A tryptophan on a β-strand was the landmark of this site on 8-oxo-dGTP diphosphatase from Algoriphagus, with hydrophobic and acidic side chains lying around it. The binder was a 77-residue miniprotein. All structures and outcomes described here were computed from predicted complexes, and none was measured.

Target sequence: MSSENITPLAVSCALIVQNQQVLAVKRSVGMDLAGYWEFPGGKVETGENPEQCLIREIKEELDLIVELISDLTPSVFDYPGKRIQLIPFLVRIKSGEILLKEHEGAVWLGENELFEVNWAPADIPIVRELKLRWSEFFTN

Starting binder: QPAVAERLILTVPDNPDQQRPLAALLQEVSRRRPAGLRILLRRRLISVGRLTESELEALIAAVRREFPDVEVRRERQ

In the starting model, the binder's second strand ran alongside the target's, with binder Ile39 and Leu41 making backbone hydrogen bonds to target Trp108 and Ala106, respectively. The binder's first helix lay beside target Asn19 and Glu97, while binder Arg20, Arg38 and Arg50 formed salt bridges with target Asp63, Glu116 and Glu113, in that order. Each variant was made from the best design so far, the incumbent, and compared with it. Below, residues belong to the binder unless assigned to the target.

## Variant 1: positions 12, 40 and 41

For p.Val12Ile, p.Leu40Glu and p.Leu41Phe together, the predicted effect was an increase in binding. On the second strand, Phe41 kept the leucine's backbone pairing and its contacts with target Ile98 and Ala106, a hydrophobic patch that plausibly suited a larger ring. Glu40 rested on target Val107, as leucine had, and loop position 12 stayed clear of the interface. Ala24 newly met target Glu97, and Arg38 met target Val107. Credit could not be divided, and all three changes were carried forward.

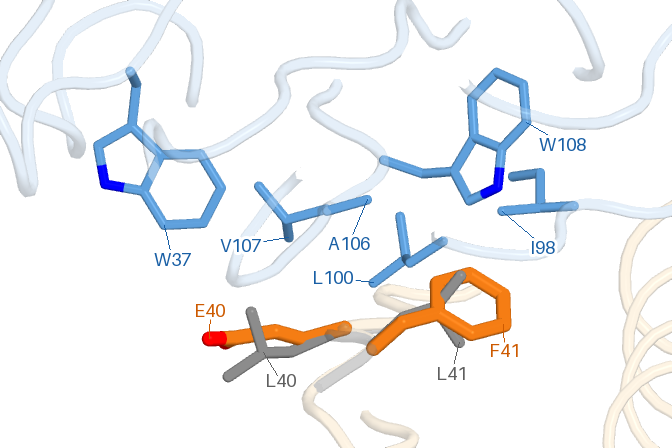
Close-up of p.Leu41Phe and p.Leu40Glu with target Ile98, Ala106, Val107 and Trp108, showing old side chains in gray, new ones in orange and target residues in blue. Dashes in these pictures mark polar contacts in a single prediction; some don't hold up in repeat predictions, and the text doesn't count them.

## Variant 2: positions 19, 27 and 42

With p.Gln19Tyr, p.Gln27Asn and p.Arg42Ala in place, the binder was predicted to fall far short of the incumbent. In the first helix, Gln19 had grazed target Ile98 and Leu99, and Gln27 target Gln18, Asn19 and Glu97. Loop residue Arg42 had sat near the like charge of target Lys26. No reliable complex emerged, so the new side chains could not be assessed, and the set was dropped.

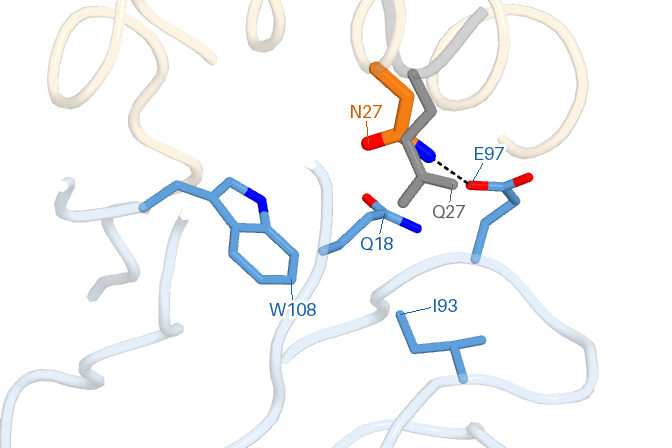
Close-up of p.Gln27Asn with target Gln18, Glu97 and Trp108.

## Variant 3: position 42

Alone, p.Arg42Ala was likely a major setback for predicted binding. Removing a positive charge near target Lys26 should have relieved repulsion, yet the binder no longer docked convincingly. The contacts did not explain this, although the change could have accounted for the preceding result by itself. Arg42 stayed.

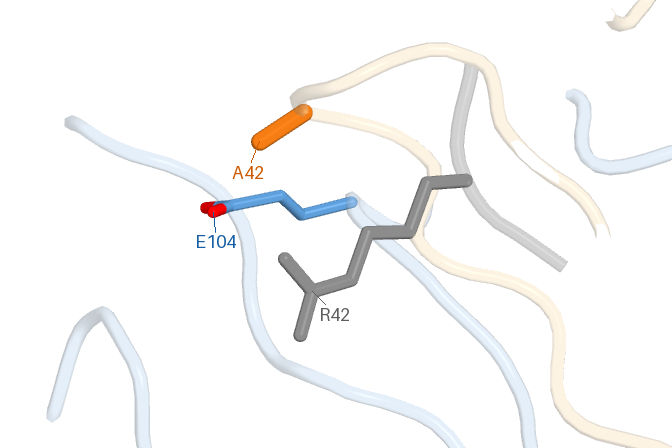
Close-up of p.Arg42Ala with target Glu104, the variant laid onto the earlier design's pose.

## Variant 4: positions 30, 34, 37 and 50

In the model, p.Ser30Ala, p.Pro34Ala, p.Leu37Thr and p.Arg50Glu made the binder far less sticky toward the target. Helix residue Ser30 and loop residue Pro34 had only brushed the target, whereas the backbone of Leu37 had hydrogen-bonded to target Gln21. Arg50, in a later loop, had paired with target Glu113, so its charge reversal was a natural suspect. With the placement uncertain and no change isolated, that remained an inference. None was kept.

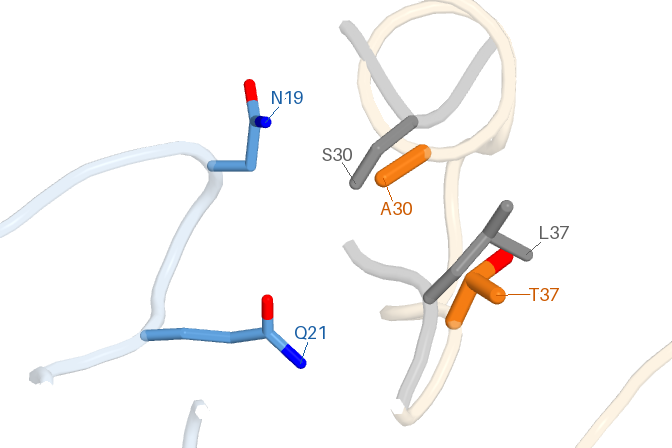
Close-up of p.Leu37Thr and p.Ser30Ala with target Asn19 and Gln21.

## Variant 5: positions 27 and 40

Together, p.Gln27Lys and p.Glu40Arg appeared to impair predicted binding severely. Lys27 turned a marginal helix contact into packing against target Gln18 and a salt bridge with target Glu97. Arg40 kept target Val107 and reached target Trp37, but brought positive charge close to target Lys26. That repulsion may have outweighed the new contacts, though the changes were not separated. Both were discarded.

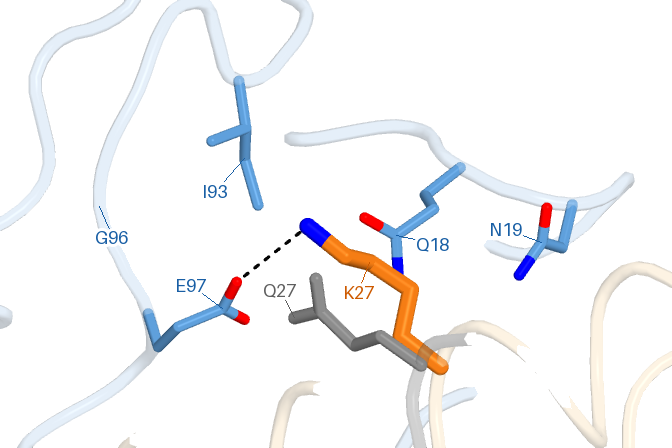
Close-up of p.Gln27Lys with target Gln18, Asn19 and Glu97.

## Variant 6: position 30

The computed effect of p.Ser30Gln was a decrease in binding. Serine, on the first helix, had only skimmed target Asn19 and Gln21, while glutamine lay against the former and hydrogen-bonded to the latter. The added contacts brought no benefit, perhaps because a long polar side chain was costly to order and strip of water here. Serine was retained.

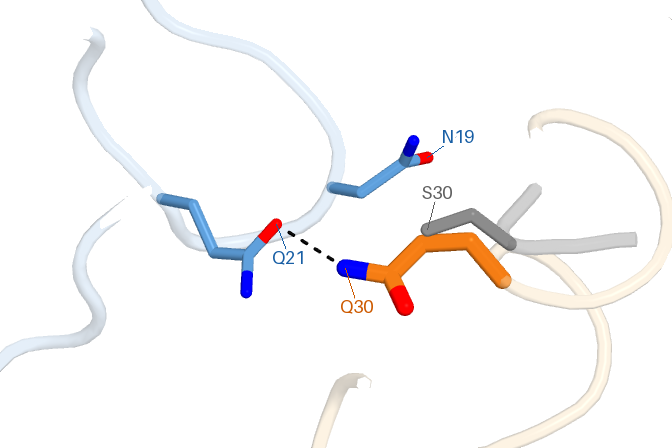
Close-up of p.Ser30Gln with target Asn19 and Gln21.

## Variant 7: position 36

With p.Gly36Pro in place, the binder outperformed the incumbent in the prediction. In the loop leading into the second strand, the glycine backbone had hydrogen-bonded to target Asn19 and Gln21. Proline exchanged those bonds for packing against the same residues, and Ser30 gained a backbone hydrogen bond to target Asn19. The ring probably also stiffened the loop in a useful shape. This variant became the incumbent.

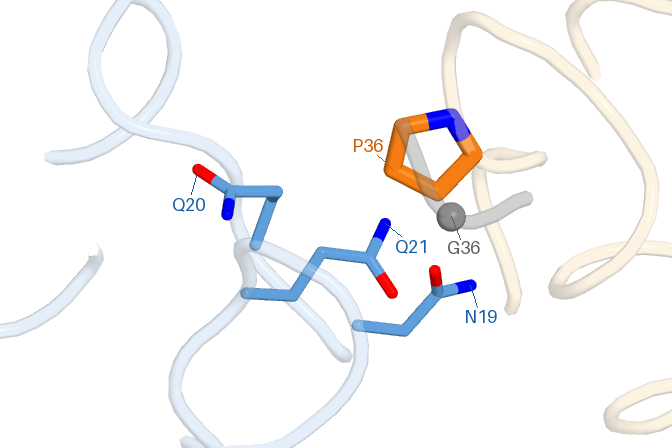
Close-up of p.Gly36Pro with target Asn19, Gln20 and Gln21.

## Variant 8: positions 20, 38, 41 and 43

The combination of p.Arg20Phe, p.Arg38Met, p.Phe41Arg and p.Arg43Lys was likely a severe setback for modelled binding. It removed the charges that had paired Arg20 with target Asp63 and Arg38 with target Glu113 and Glu116. It also put a charge where Phe41 had covered target Ile98 and Ala106. Loop residue Arg43 had been peripheral. No dependable arrangement was found, several causes were plausible, and the incumbent stood.

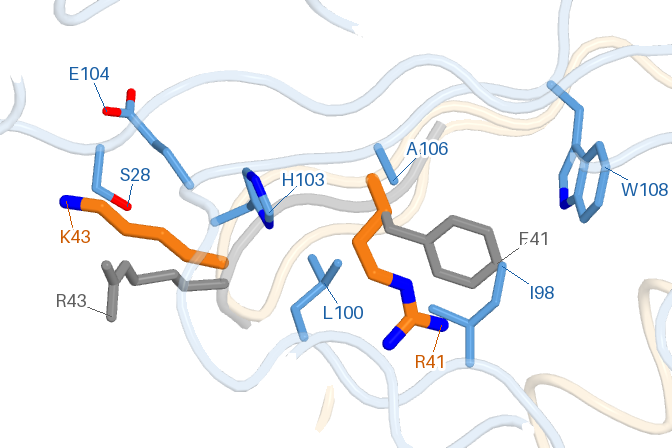
Close-up of p.Phe41Arg and p.Arg43Lys with target Ile98, Leu100, Glu104 and Ala106, the variant laid onto the earlier design's pose.

## Variant 9: positions 39 and 43

As modelled, p.Ile39Met and p.Arg43Tyr left the binder less sticky toward the target. Met39 preserved the backbone bond to target Trp108 and added packing against it. Tyr43 lost the arginine's glancing contacts with target Ser28 and Glu102 to Glu104. Either the loss of a strand-favoring branched residue or the loss of charge near those acids could have been responsible. Neither change was adopted.

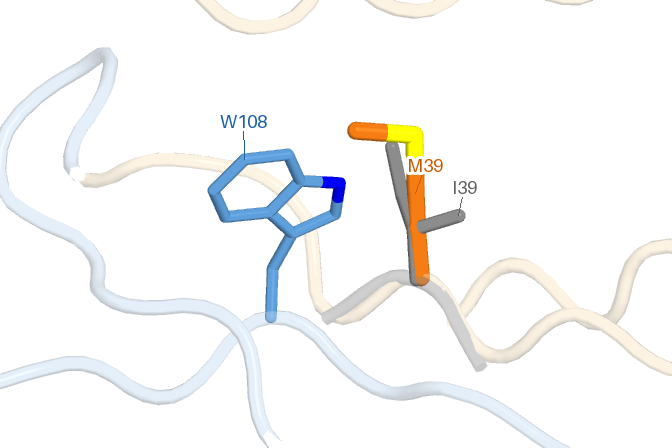
Close-up of p.Ile39Met with target Trp108.

## Variant 10: positions 23, 31 and 41

The changes p.Ala23Tyr, p.Arg31Gln and p.Phe41Trp appeared to weaken predicted binding greatly. On the helix, Ala23 had lightly touched target Glu97, and Arg31 target Asn19. Tyrosine may have been too bulky at 23, or tryptophan too large for the patch at target Ile98 and Ala106. The model offered no trustworthy complex to distinguish these possibilities, and the set was rejected.

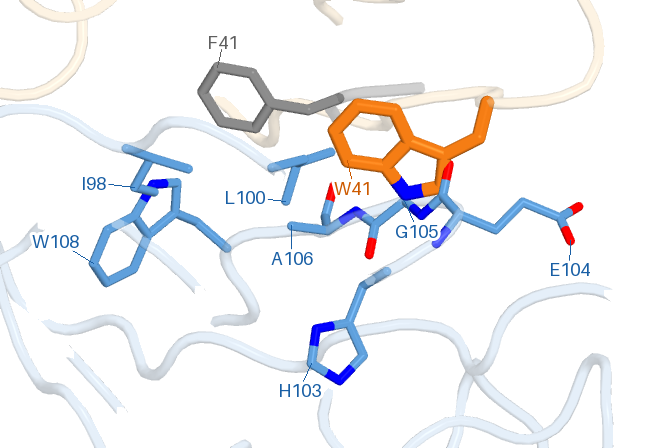
Close-up of p.Phe41Trp with target Ile98, Leu100, Ala106 and Trp108, the variant laid onto the earlier design's pose.

## Variant 11: positions 20 and 43

For p.Arg20Gln with p.Arg43Met, the calculation gave a large decrease in binding. Glutamine could not reproduce the salt bridge from the helix to target Asp63, and methionine removed the charge beside the target's Glu102 and Glu104. Docking was again uncertain. Every replacement of Arg20 had come with one of Arg43, so their separate worth was unresolved. Both arginines stayed.

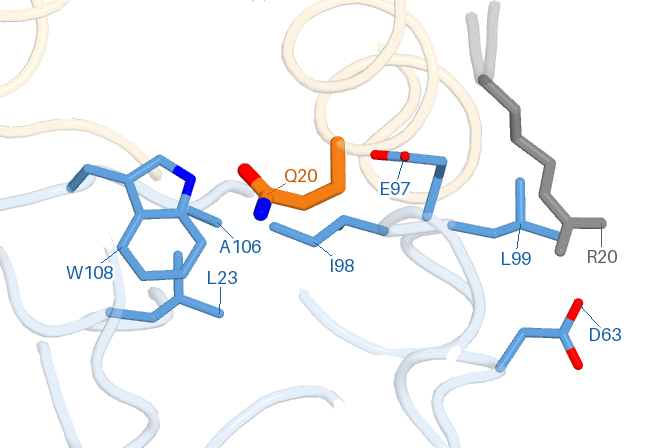
Close-up of p.Arg20Gln with target Asp63, Glu97 and Leu99, the variant laid onto the earlier design's pose.

## Variant 12: positions 31, 37 and 38

Carrying p.Arg31Leu, p.Leu37Val and p.Arg38Lys, the binder was predicted to underperform the incumbent badly, and no credible complex formed. Arg31 had scarcely reached target Asn19, and lysine conserved the charge with which Arg38 had met target Glu113 and Glu116. Valine, like the earlier threonine, branched close to the backbone and may have disturbed the hydrogen bond from position 37 to target Gln21. This was not isolated, and all three were dropped.

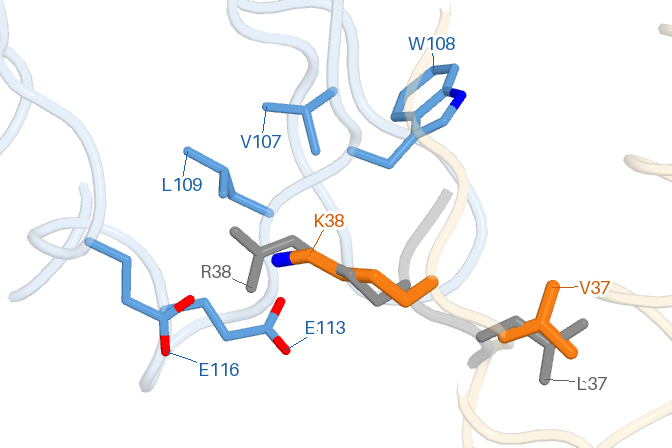
Close-up of p.Arg38Lys and p.Leu37Val with target Val107, Trp108, Glu113 and Glu116.

## Variant 13: positions 35 and 45

Taken together, p.Ala35Ser and p.Leu45Ser were likely an improvement in predicted binding. Neither position, the first in a loop and the second on the third strand, made lasting contact with the target before or after. The contacts therefore offered no explanation, though an effect on the binder's own conformation was possible. Both serines were carried forward.

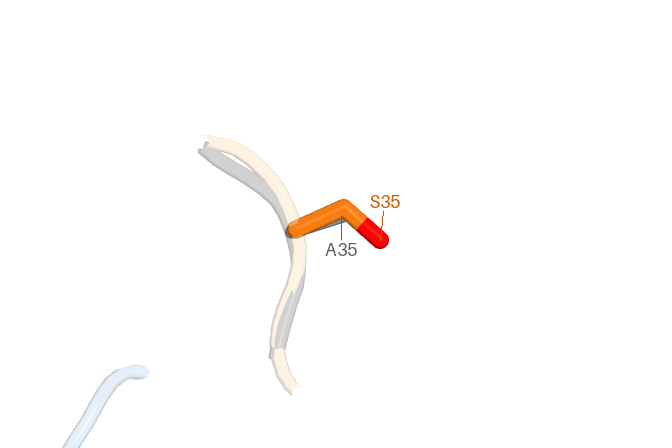
Close-up of p.Ala35Ser, with no target residue near enough to be drawn.

## Variant 14: position 34

In the model, p.Pro34Ala made the binder about as sticky toward the target as before. This loop position now lay clear of the target with either side chain. Its tolerance suggested that the other changes had caused the loss in variant 4, although the background had since shifted. Proline was retained.

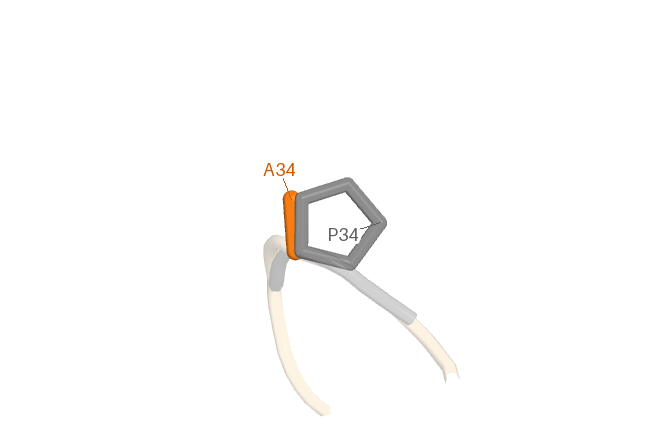
Close-up of p.Pro34Ala, with no target residue within drawing range.

## Variant 15: positions 4, 21, 24 and 38

Jointly, p.Val4Leu, p.Pro21Gly, p.Ala24Gly and p.Arg38His appeared to improve predicted binding. Loop position 4 and helix position 21 stayed off the target, and Gly24 loosened the alanine's contact with target Glu97. His38 gave up the salt bridges to target Glu113 and Glu116 and its packing on target Val107, while Pro36 lost target Asn19. In return, Pro16, Gln19 and Arg20 settled against target Leu99. The glycines may have let the helix shift onto this hydrophobic side chain. All four changes entered the incumbent.

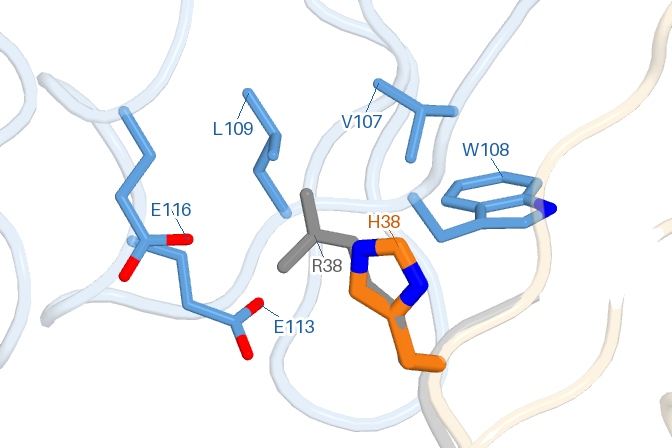
Close-up of p.Arg38His with target Val107, Trp108, Glu113 and Glu116.

## Variant 16: positions 38 and 42

For p.His38Arg with p.Arg42Ala, the predicted binding was essentially unchanged. Arg38 recovered its salt bridges and its contact with target Val107, Pro36 regained target Asn19, and Phe41 reached target Trp108. Position 42 only skirted target Leu100, Glu104 and Gly105 with either residue. The alanine that had been so costly in variant 3 was thus tolerated here, through either the altered background or compensation by Arg38. The incumbent remained.

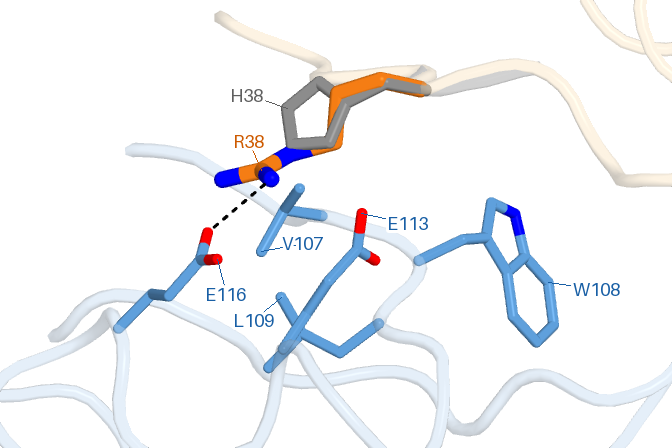
Close-up of p.His38Arg with target Val107, Glu113 and Glu116.

## Variant 17: positions 30, 38 and 47

With p.Ser30Gln, p.His38Arg and p.Ser47Thr in place, the binder was predicted to underperform the incumbent. Gln30 replaced the serine's hydrogen bonds to target Asn19 with simple packing, and Arg20 lost target Leu99. Arg38 restored its salt bridges, Ala23 met target Glu97, and Arg43 hydrogen-bonded to the backbone of target Glu102 and His103. Position 47, on the third strand, made no contact. Glutamine was the likeliest cause, having already been unfavorable alone. The set was not kept.

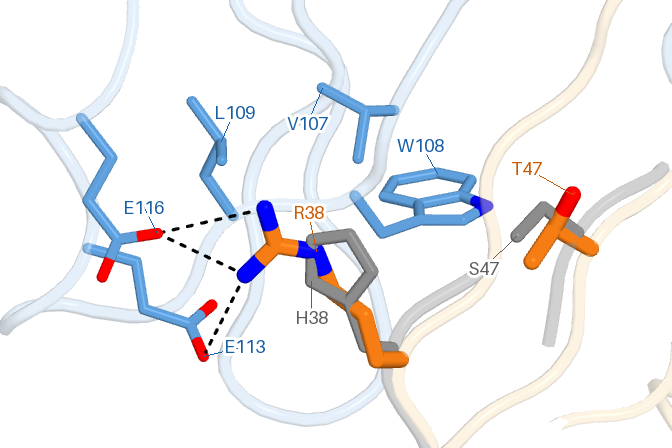
Close-up of p.His38Arg and p.Ser47Thr with target Val107, Glu113 and Glu116.

## The resulting design

Variant 15 was the best overall, with a confidently modelled interface and predicted binding far better than the starting binder's.

Final binder: QPALAERLILTIPDNPDQQRGLAGLLQEVSRRRPSPLHIEFRRRSISVGRLTESELEALIAAVRREFPDVEVRRERQ

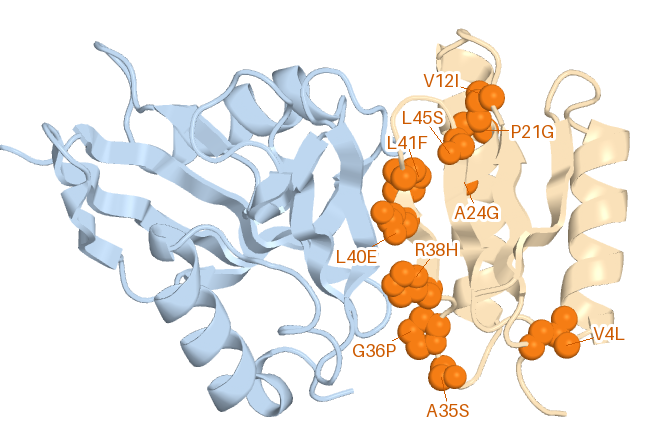
The whole final complex, with the target in pale blue, the binder in pale orange and side chains that differ from the start as orange spheres.

## What the target asked of a binder

The predictions favored a strand paired with the target's, through the backbones of Ile39 and Phe41 to target Trp108 and Ala106. Position 41 suited a hydrophobic ring of moderate size, finally covering target Ile98, Leu100 and Ala106, and position 40 accepted glutamate against target Val107. Sets placing arginine at 40 or 41, or tryptophan at 41, fared much worse.

Beside target Asn19 and Gln21, the models favored a small polar serine at 30 and a rigid proline at 36, the best-isolated preferences, with Leu37 supplying a backbone hydrogen bond. Glutamine at 30 was to be avoided, and branching near the backbone at 37 was suspect. The helix did best lying against target Leu99, with Gln27 hydrogen-bonded to target Gln18.

The predictions also favored keeping Arg20, Arg43 and Arg50 beside target Asp63, Glu104 and Glu113, respectively, though none was tested alone. The salt bridges from position 38 were dispensable, whereas removing Arg42 carried a risk that depended on context. Added contacts did not by themselves mean stronger predicted binding.